# Swap by swap: a nanobody against a virulence factor domain-containing protein

The target is a virulence factor domain-containing protein.

Target sequence: MAEVTVVFWRDIPAQVIVGKGRRGAKVQLTERFEQAIDRCAMKIGAKDADAYLAEWRKAPPYEAEGEQEDVARREAARLEAEYDTERLKALIASDGWAKA

Starting nanobody, with each chain numbered sequentially as shown: QVQLQESGGGLVQPGGSLRLSCAASGFTYHFYVMSWVRQAPGEGREWVSGIITDVGKIDYADSVKGRFTIARDNVKNTLYLLMDSLKSDDTAVYYCAKTFIGSKDLSDGEYDSWGQGTQVTVSS

The two are predicted to dock like this:
């Protein structure tokens, strides 16, 4: 079992971390996620470094089966599919927040 | 396409100074980290300094604090590293890198774009 942590800016995912300490695997999601985060940060006028940085968070970790690097790539691919263009567009329209 | 190109390296005597430049192009978002990372012969990569673009938050490795200064020209989209009081231990290939940040620690990131590097050699 490998421990998976997803890093978000508000409710937009950005990075998958698998494992703990120096030997863990990290996978960055594709550029469209960075672009979505950037558009939201510009949209709300986040010109204060502290305000921008405060929105970064780690989601509660969960377990997945497999080797760390394989798990990281698999979970990143799952997030890429889950957060399609339409979902990212909705997140941008809501300033990076997922709303009910 | 992201492009990073370093320049300004060379041979310098101990106590000397150099200014490194990194010309950056090919991306359109505002909030990312640009970093200087160095690699000495036979050693791993060592993060040197970083800046969050547009907001200007800066940090340095302890080994270079007080001697190196990172700066960015937003109009030219050029990153600089002003190196003063150079020592033989500073001899390395210096890389400009773009990294995503997922925390408040500028040294804690995955580098997703790299330049080809510029050699800095400090010897008498």
């Amino acid at each position: 079992m490998a421990e998976v942590t997803v890093v978000f800016w508000r409710d937009i995912p950005a990075q998958v971390i698998v494992g703990k300490g120096r030997r863990g695997a990290k996978v960055q999601l594709t550029e469209r996620f960075e672009q979505a985060i950037d558009r939201c940060a510009m949209k709300i006028g986040a010109k204060d470094a502290d305000a921008y940085l405060a929105e970064w968070r780690k989601a509660p970790p969960y377990e997945a089966e497999g080797e760390q690097e394989d798990v990281a790539r698999r979970e990143a691919a799952r997030l890429e599919a889950e957060y399609d263009t339409e979902r990212l567009k909705a997140l941008i329209a809501s300033d990076g927040w997922a709303k009910a | 396409q992201v492009q990073l190109q370093e320049s300004g390296g060379g041979l310098v005597q101990p106590g000397g100074s150099l200014r490194l430049s990194c010309a950056a192009s090919g991306f359109t978002y505002h909030f990312y980290v640009m970093s200087w990372v160095r690699q000495a012969p036979g050693e791993g990569r060592e993060w040197v300094s970083g800046i969050i673009t547009d907001v200007g938050k800066i940090d340095y490795a302890d080994s270079v604090k007080g001697r190196f200064t990172i700066a960015r020209d937003n109009v030219k989209n050029t990153l600089y590293l002003l190196m003063d009081s150079l020592k033989s231990d500073d001899t390395a290939v210096y890389y400009c890198a773009k990294t995503f940040i997922g925390s408040k620690d500028l040294s804690d990131g995955e580098y997703d774009s790299w330049g080809q590097g510029t050699q800095v050699t400090v010897s008498s």

All structures and changes in binding here are computed predictions, and none has been checked by measurement.

## 1. Y29S

The binder's Y29, in CDR1, lies against target E31, Q35 and D38 and hydrogen-bonds to E34. In terms of predicted binding, Y29S leaves the binder on par with the starting design, which remains the current lead.

Serine keeps the E34 hydrogen bond and the D38 contact, while binder T28 gains a hydrogen bond to E31. These may be enough to cover for the missing ring.

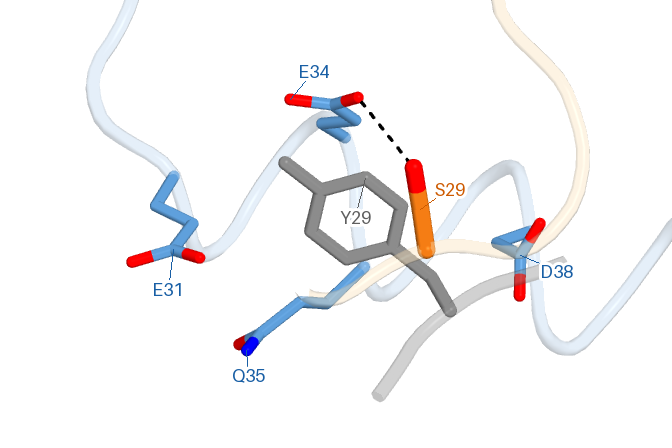
Y29S, with the old side chain in gray, the new one in orange and target E31, E34, Q35 and D38 in blue. These views use one predicted model apiece and draw its polar contacts as dashes; the discussion ignores those that don't recur across predictions.

## 2. K98G

This swap removes a CDR3 lysine that forms a salt bridge with target E34. With K98G, computed binding comes out weaker than for the current lead.

The variant cannot be placed reliably on the target, so any reason is tentative. Losing the charge or loosening the base of the loop could each contribute.

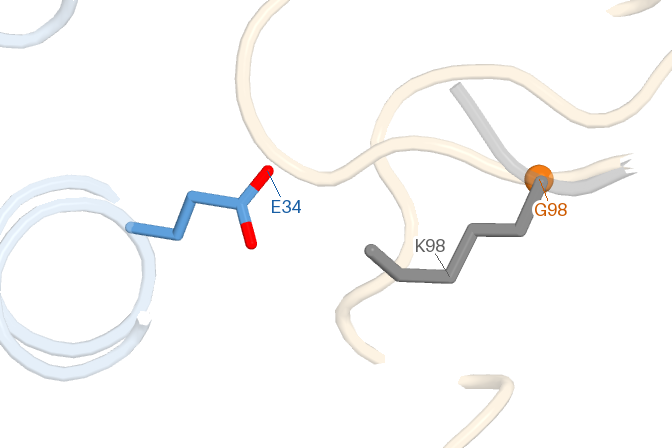
K98G laid onto the earlier design's pose, with target E34.

## 3. F31V

In CDR1, F31 contacts target D38, A41, M42 and Y52, and its backbone hydrogen-bonds to D38. Predicted affinity after F31V stands about level with that of the current lead, so phenylalanine stays.

Valine's contacts are uncertain because the variant has no dependable pose, which leaves the tie unexplained.

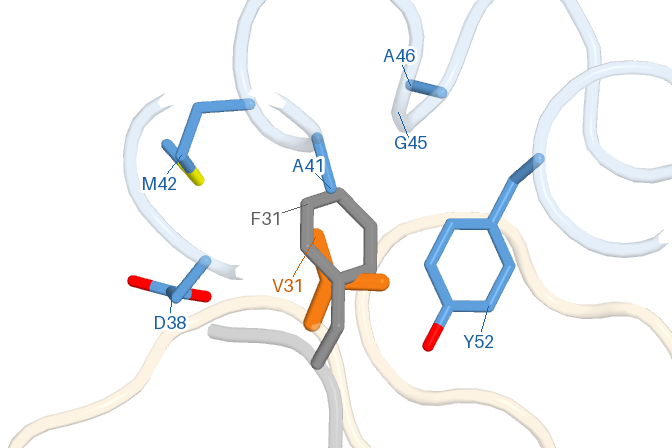
F31V among target D38, A41, M42, A46 and Y52.

## 4. I52L

The binder's I52, in CDR2, touches only target L53. With leucine there, the prediction is a far better binder, and this variant becomes the current lead.

L52 reaches target A49 and Y52 as well as L53. Leucine branches one carbon farther from the backbone than isoleucine, which probably fits this hydrophobic helix face better. The gain comes even though binder K98 loses its salt bridge to target E34.

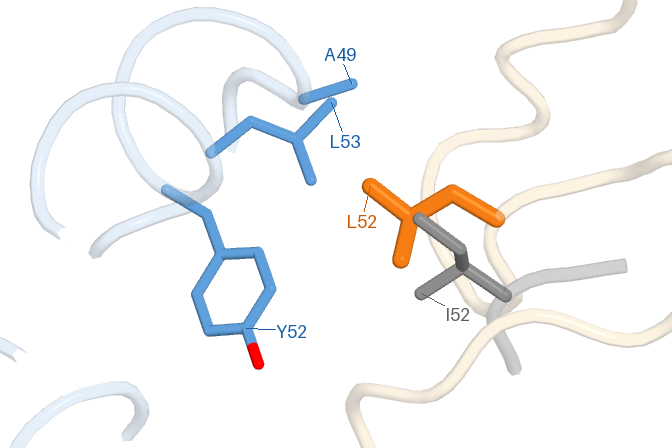
I52L beside target A49, Y52 and L53.

## 5. D54G

D54, also in CDR2, has no steady contact with the target. For binding, D54G is predicted to make the nanobody inferior to the current lead.

Glycine makes no steady contact either, so the contacts don't explain the drop. Extra flexibility in CDR2 is one possibility.

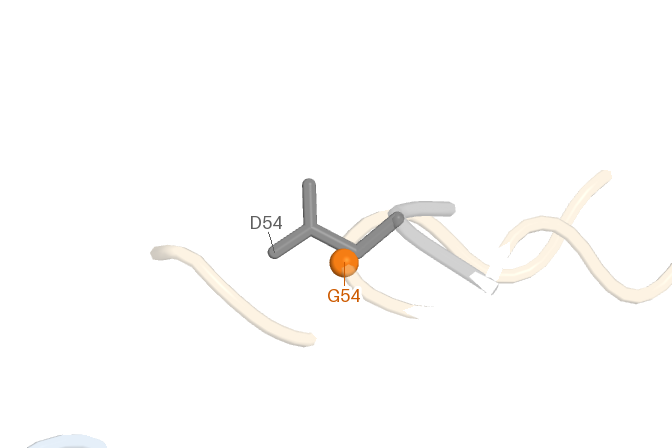
D54G, with no target residue close enough to draw.

## 6. H30S

H30 in CDR1 hydrogen-bonds to target D38 through both backbone and side chain, and rests against M42. With H30S, modelled binding comes out weaker than for the current lead.

Only the backbone bond survives. Serine seems too short to replace either histidine's side-chain bond or its cover over the methionine.

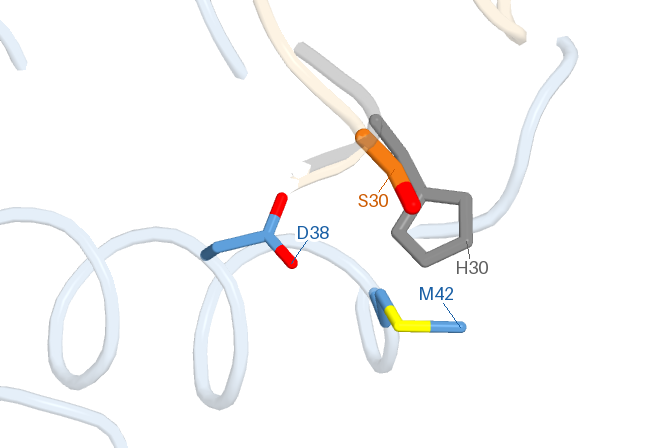
H30S with target D38 and M42.

## 7. Y29R

In the current lead, Y29 leans on target E34 and D38. Expected affinity after Y29R falls below that of the lead.

Arginine forms salt bridges with target E31 and E34 and touches Q35 and D38, but binder I101 loses contact with target W56. Exposed salt bridges often yield little because water competes for the charges, so they may not repay that hydrophobic loss.

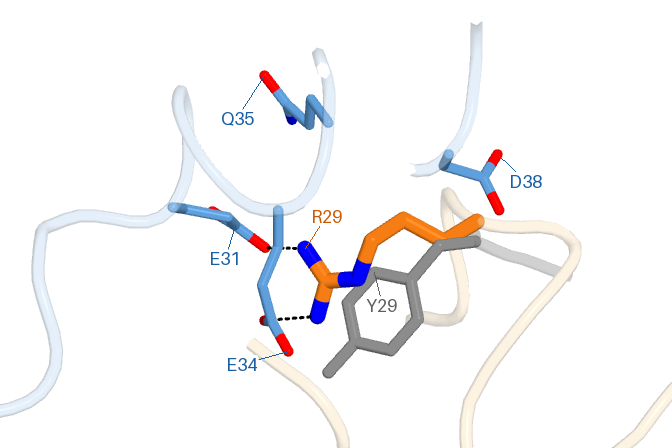
Y29R near target E31, E34, Q35 and D38.

## 8. I101V

I101 in CDR3 sits against target Q15 and W56. Swapping it for valine gives what is predicted to be a far poorer binder than the current lead.

V101 makes a backbone hydrogen bond to W56 but loses both side-chain contacts. The difference is a single carbon, suggesting that this site demands a close fit.

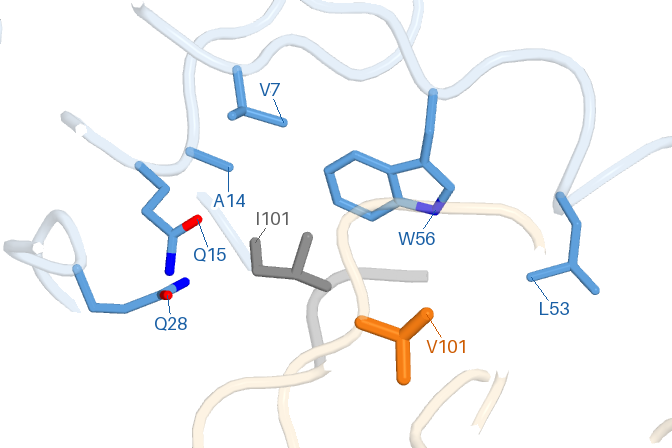
I101V with target V7, A14, Q15, Q28, L53 and W56.

## 9. F100R

Next door in CDR3, F100 lies against target E34, I37 and W56. In computed binding, F100R makes the nanobody far inferior to the current lead.

Arginine forms a salt bridge with target E34, touches Q28 and hydrogen-bonds to the L29 backbone, but leaves I37 and W56. Binder K98 regains its salt bridge, and contacts shift at binder L52, I101 and K104. The polar gains apparently cannot replace a ring on a hydrophobic patch.

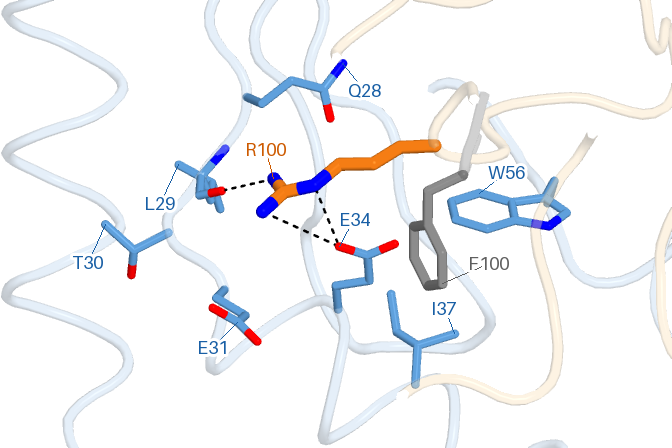
F100R amid target Q28, L29, E34, I37 and W56.

## 10. E110T

E110 in CDR3 forms a salt bridge with target K26. With E110T, predicted binding comes out weaker than for the current lead.

Threonine hydrogen-bonds to target Q15 instead. Binder F100 trades target E34 and I37 for A14 and Q15, binder I101 loses Q15, and the K98 salt bridge returns. The E110 charge pair may therefore help hold CDR3 in position.

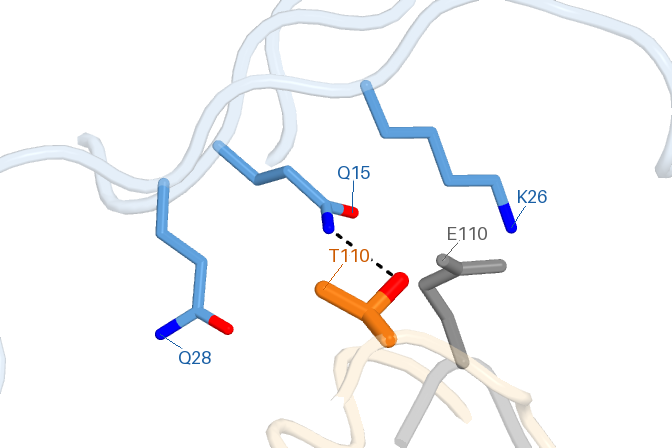
E110T with target Q15, K26 and Q28.

## 11. I101Y

Here tyrosine replaces the CDR3 isoleucine that contacts target Q15 and W56. Modelled affinity after I101Y stands far below that of the current lead.

No trustworthy pose emerges. The ring may be too bulky for the site, but there are no contacts to check that against.

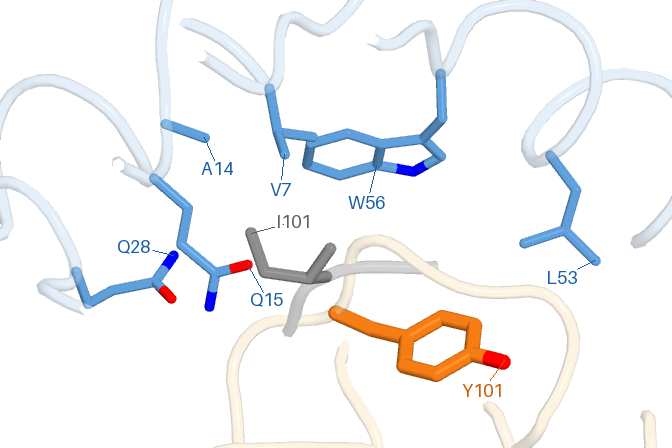
I101Y with target V7, A14, Q15, Q28, L53 and W56.

## 12. G109Q

G109 in CDR3 makes no lasting contact with the target. With G109Q, the nanobody is predicted to be a better binder, and it takes over as the current lead.

Glutamine has no steady partner either, but binder I101 now reaches target V7. The effect is presumably indirect, perhaps because replacing glycine restricts the loop's shape.

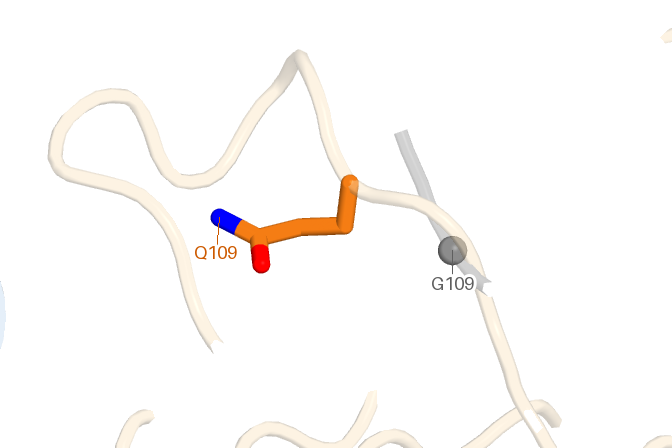
G109Q, with no target residue near enough to show.

## 13. L52W

The binder's L52 spans target A49, Y52 and L53. In terms of binding, L52W is expected to make the design far inferior to the current lead.

The nanobody adopts a different pose, with tryptophan touching only L53. The large ring probably cannot fit where leucine does. Taken with isoleucine, this suggests that shape matters more here than hydrophobic bulk.

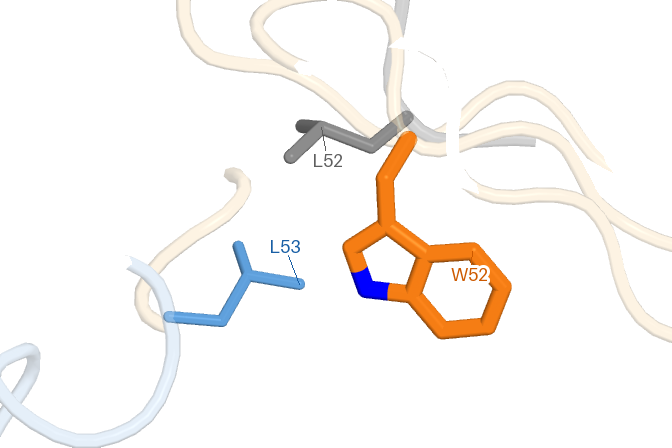
L52W and target L53, with the old binder laid onto the new pose.

## 14. G102P

G102 in CDR3 only grazes target L53 and W56. With G102P, computed binding comes out stronger than for the current lead, so the swap is carried forward.

Proline settles against both residues. Binder F31 also gains target A46, and binder V55 gains target K47. The ring likely supplies nonpolar surface while stiffening the loop.

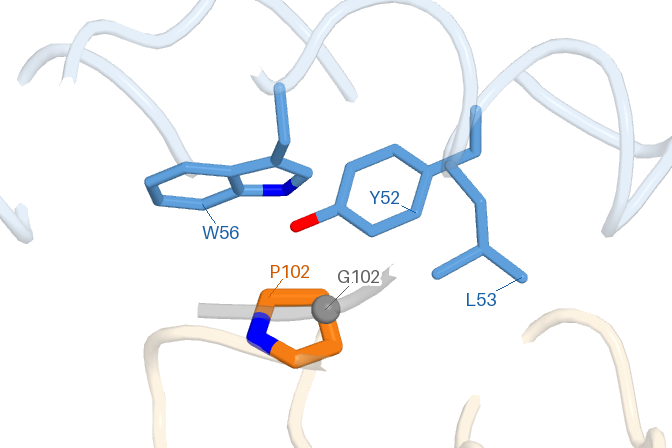
G102P beside target Y52, L53 and W56.

## 15. F100M

The binder's F100 still contacts target E34, I37 and W56. Predicted affinity after F100M stands far below that of the current lead.

Methionine keeps E34 and I37 but loses W56, and binder V55 loses target K47. A flexible hydrophobic chain seems a poor substitute for an aromatic ring beside the tryptophan.

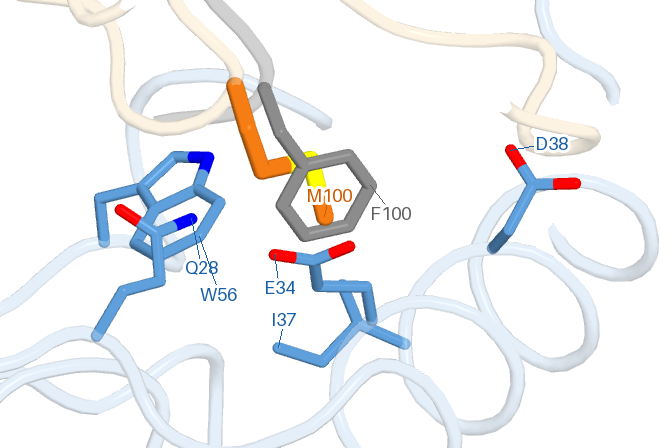
F100M with target Q28, E34, I37, D38 and W56.

## 16. D54Y

In the current lead, CDR2's D54 just brushes target M42 and A46. In modelled binding, D54Y makes the nanobody superior, and this variant becomes the lead.

Tyrosine rests against M42, and aromatic rings often pair well with methionine. Since glycine did worse here in an earlier background, the benefit probably comes from the added contact more than from removing the charge.

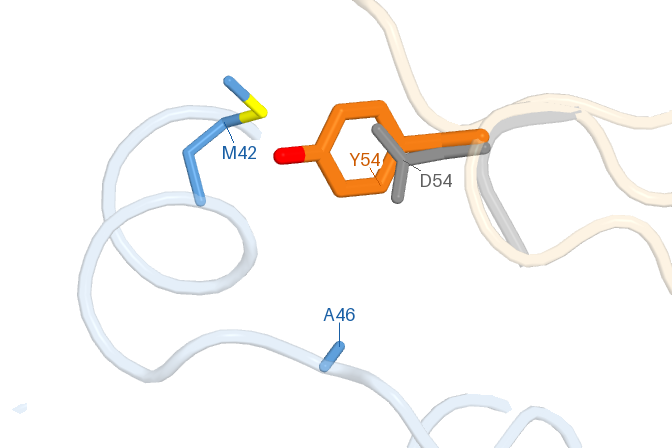
D54Y near target M42 and A46.

## 17. F100L

Leucine now replaces the CDR3 ring that meets target E34, I37 and W56. The prediction for F100L is a far poorer binder than the current lead.

L100 retains only E34, although binder Y54 picks up target A46. Leucine presumably lacks the reach and flat face to cover I37 and W56.

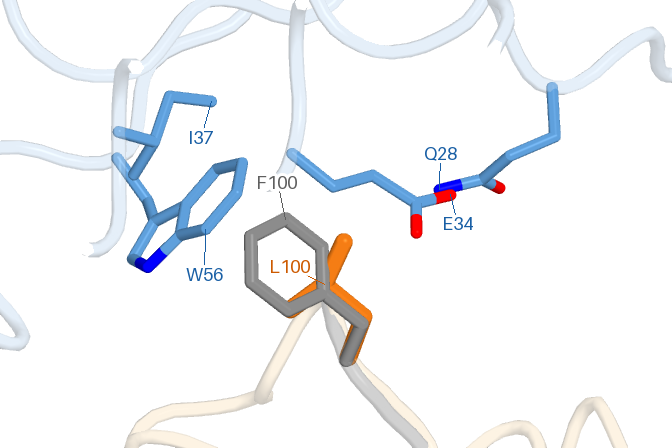
F100L with target Q28, E34, I37 and W56.

## 18. I101R

The binder's I101 now nestles against target A14, Q15 and W56. With I101R, expected binding comes out far weaker than for the current lead.

Arginine touches target V7 and W56 and hydrogen-bonds to Q15, but gives up the close fit against A14 and Q15. A long, charged side chain probably suits this compact site poorly.

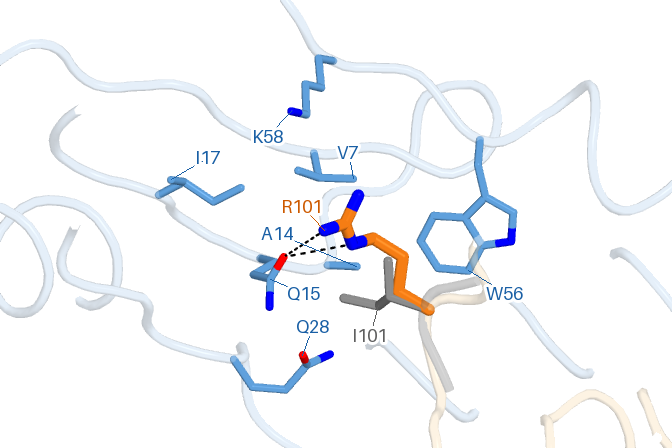
I101R among target V7, A14, Q15, W56 and K58.

## 19. F100V

This swap puts valine in place of binder F100, which contacts target E34, I37 and W56. Computed affinity after F100V stands below that of the current lead, so phenylalanine stays.

Valine touches only E34, and the lost hydrophobic contacts are again the likely cost. The contacts don't explain why the drop is smaller than with leucine or methionine.

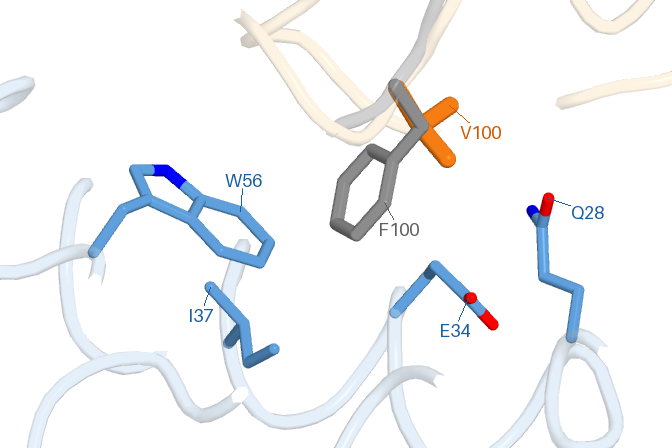
F100V beside target Q28, E34, I37 and W56.

## The best design

The top-ranked variant carries I52L, D54Y, G102P and G109Q. It is predicted to bind far better than the start, and its interface is modelled with confidence.

Final sequence: QVQLQESGGGLVQPGGSLRLSCAASGFTYHFYVMSWVRQAPGEGREWVSGILTYVGKIDYADSVKGRFTIARDNVKNTLYLLMDSLKSDDTAVYYCAKTFIPSKDLSDQEYDSWGQGTQVTVSS

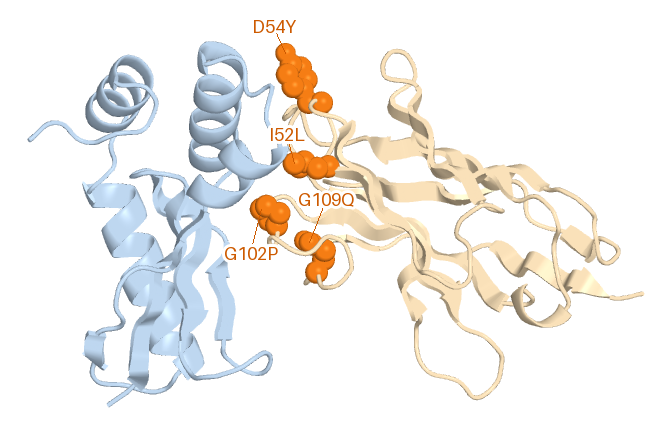
The final complex, with the target in pale blue, the binder in pale orange and side chains that differ from the start as orange spheres.

## What this target wants from a binder

The predictions favor closely fitted nonpolar side chains around target W56. In CDR3, that means aromatic F100 against target E34, I37 and W56, isoleucine at 101 against A14, Q15 and W56, and proline at 102 against L53 and W56. In CDR2, they favor leucine at 52 for target A49, Y52 and L53, and tyrosine at 54 for M42.

Polar contacts flank this core. Histidine is preferred to serine at binder 30, where it bonds to target D38, and glutamate to threonine at 110, where it pairs with target R22 and K26 in the final model. Binder K57 and D108 form salt bridges with target D50 and R22, respectively, though neither was varied. Glutamine at binder 109 seems to help indirectly, while Y29S and F31V are tolerated in the starting background.

The predictions argue against replacing F100 or I101 with any residue tried, putting tryptophan at binder 52, or introducing glycine at 54 or 98. They also disfavor trading hydrophobic fit for extra polar contacts, as arginine does at binder positions 29, 100 and 101.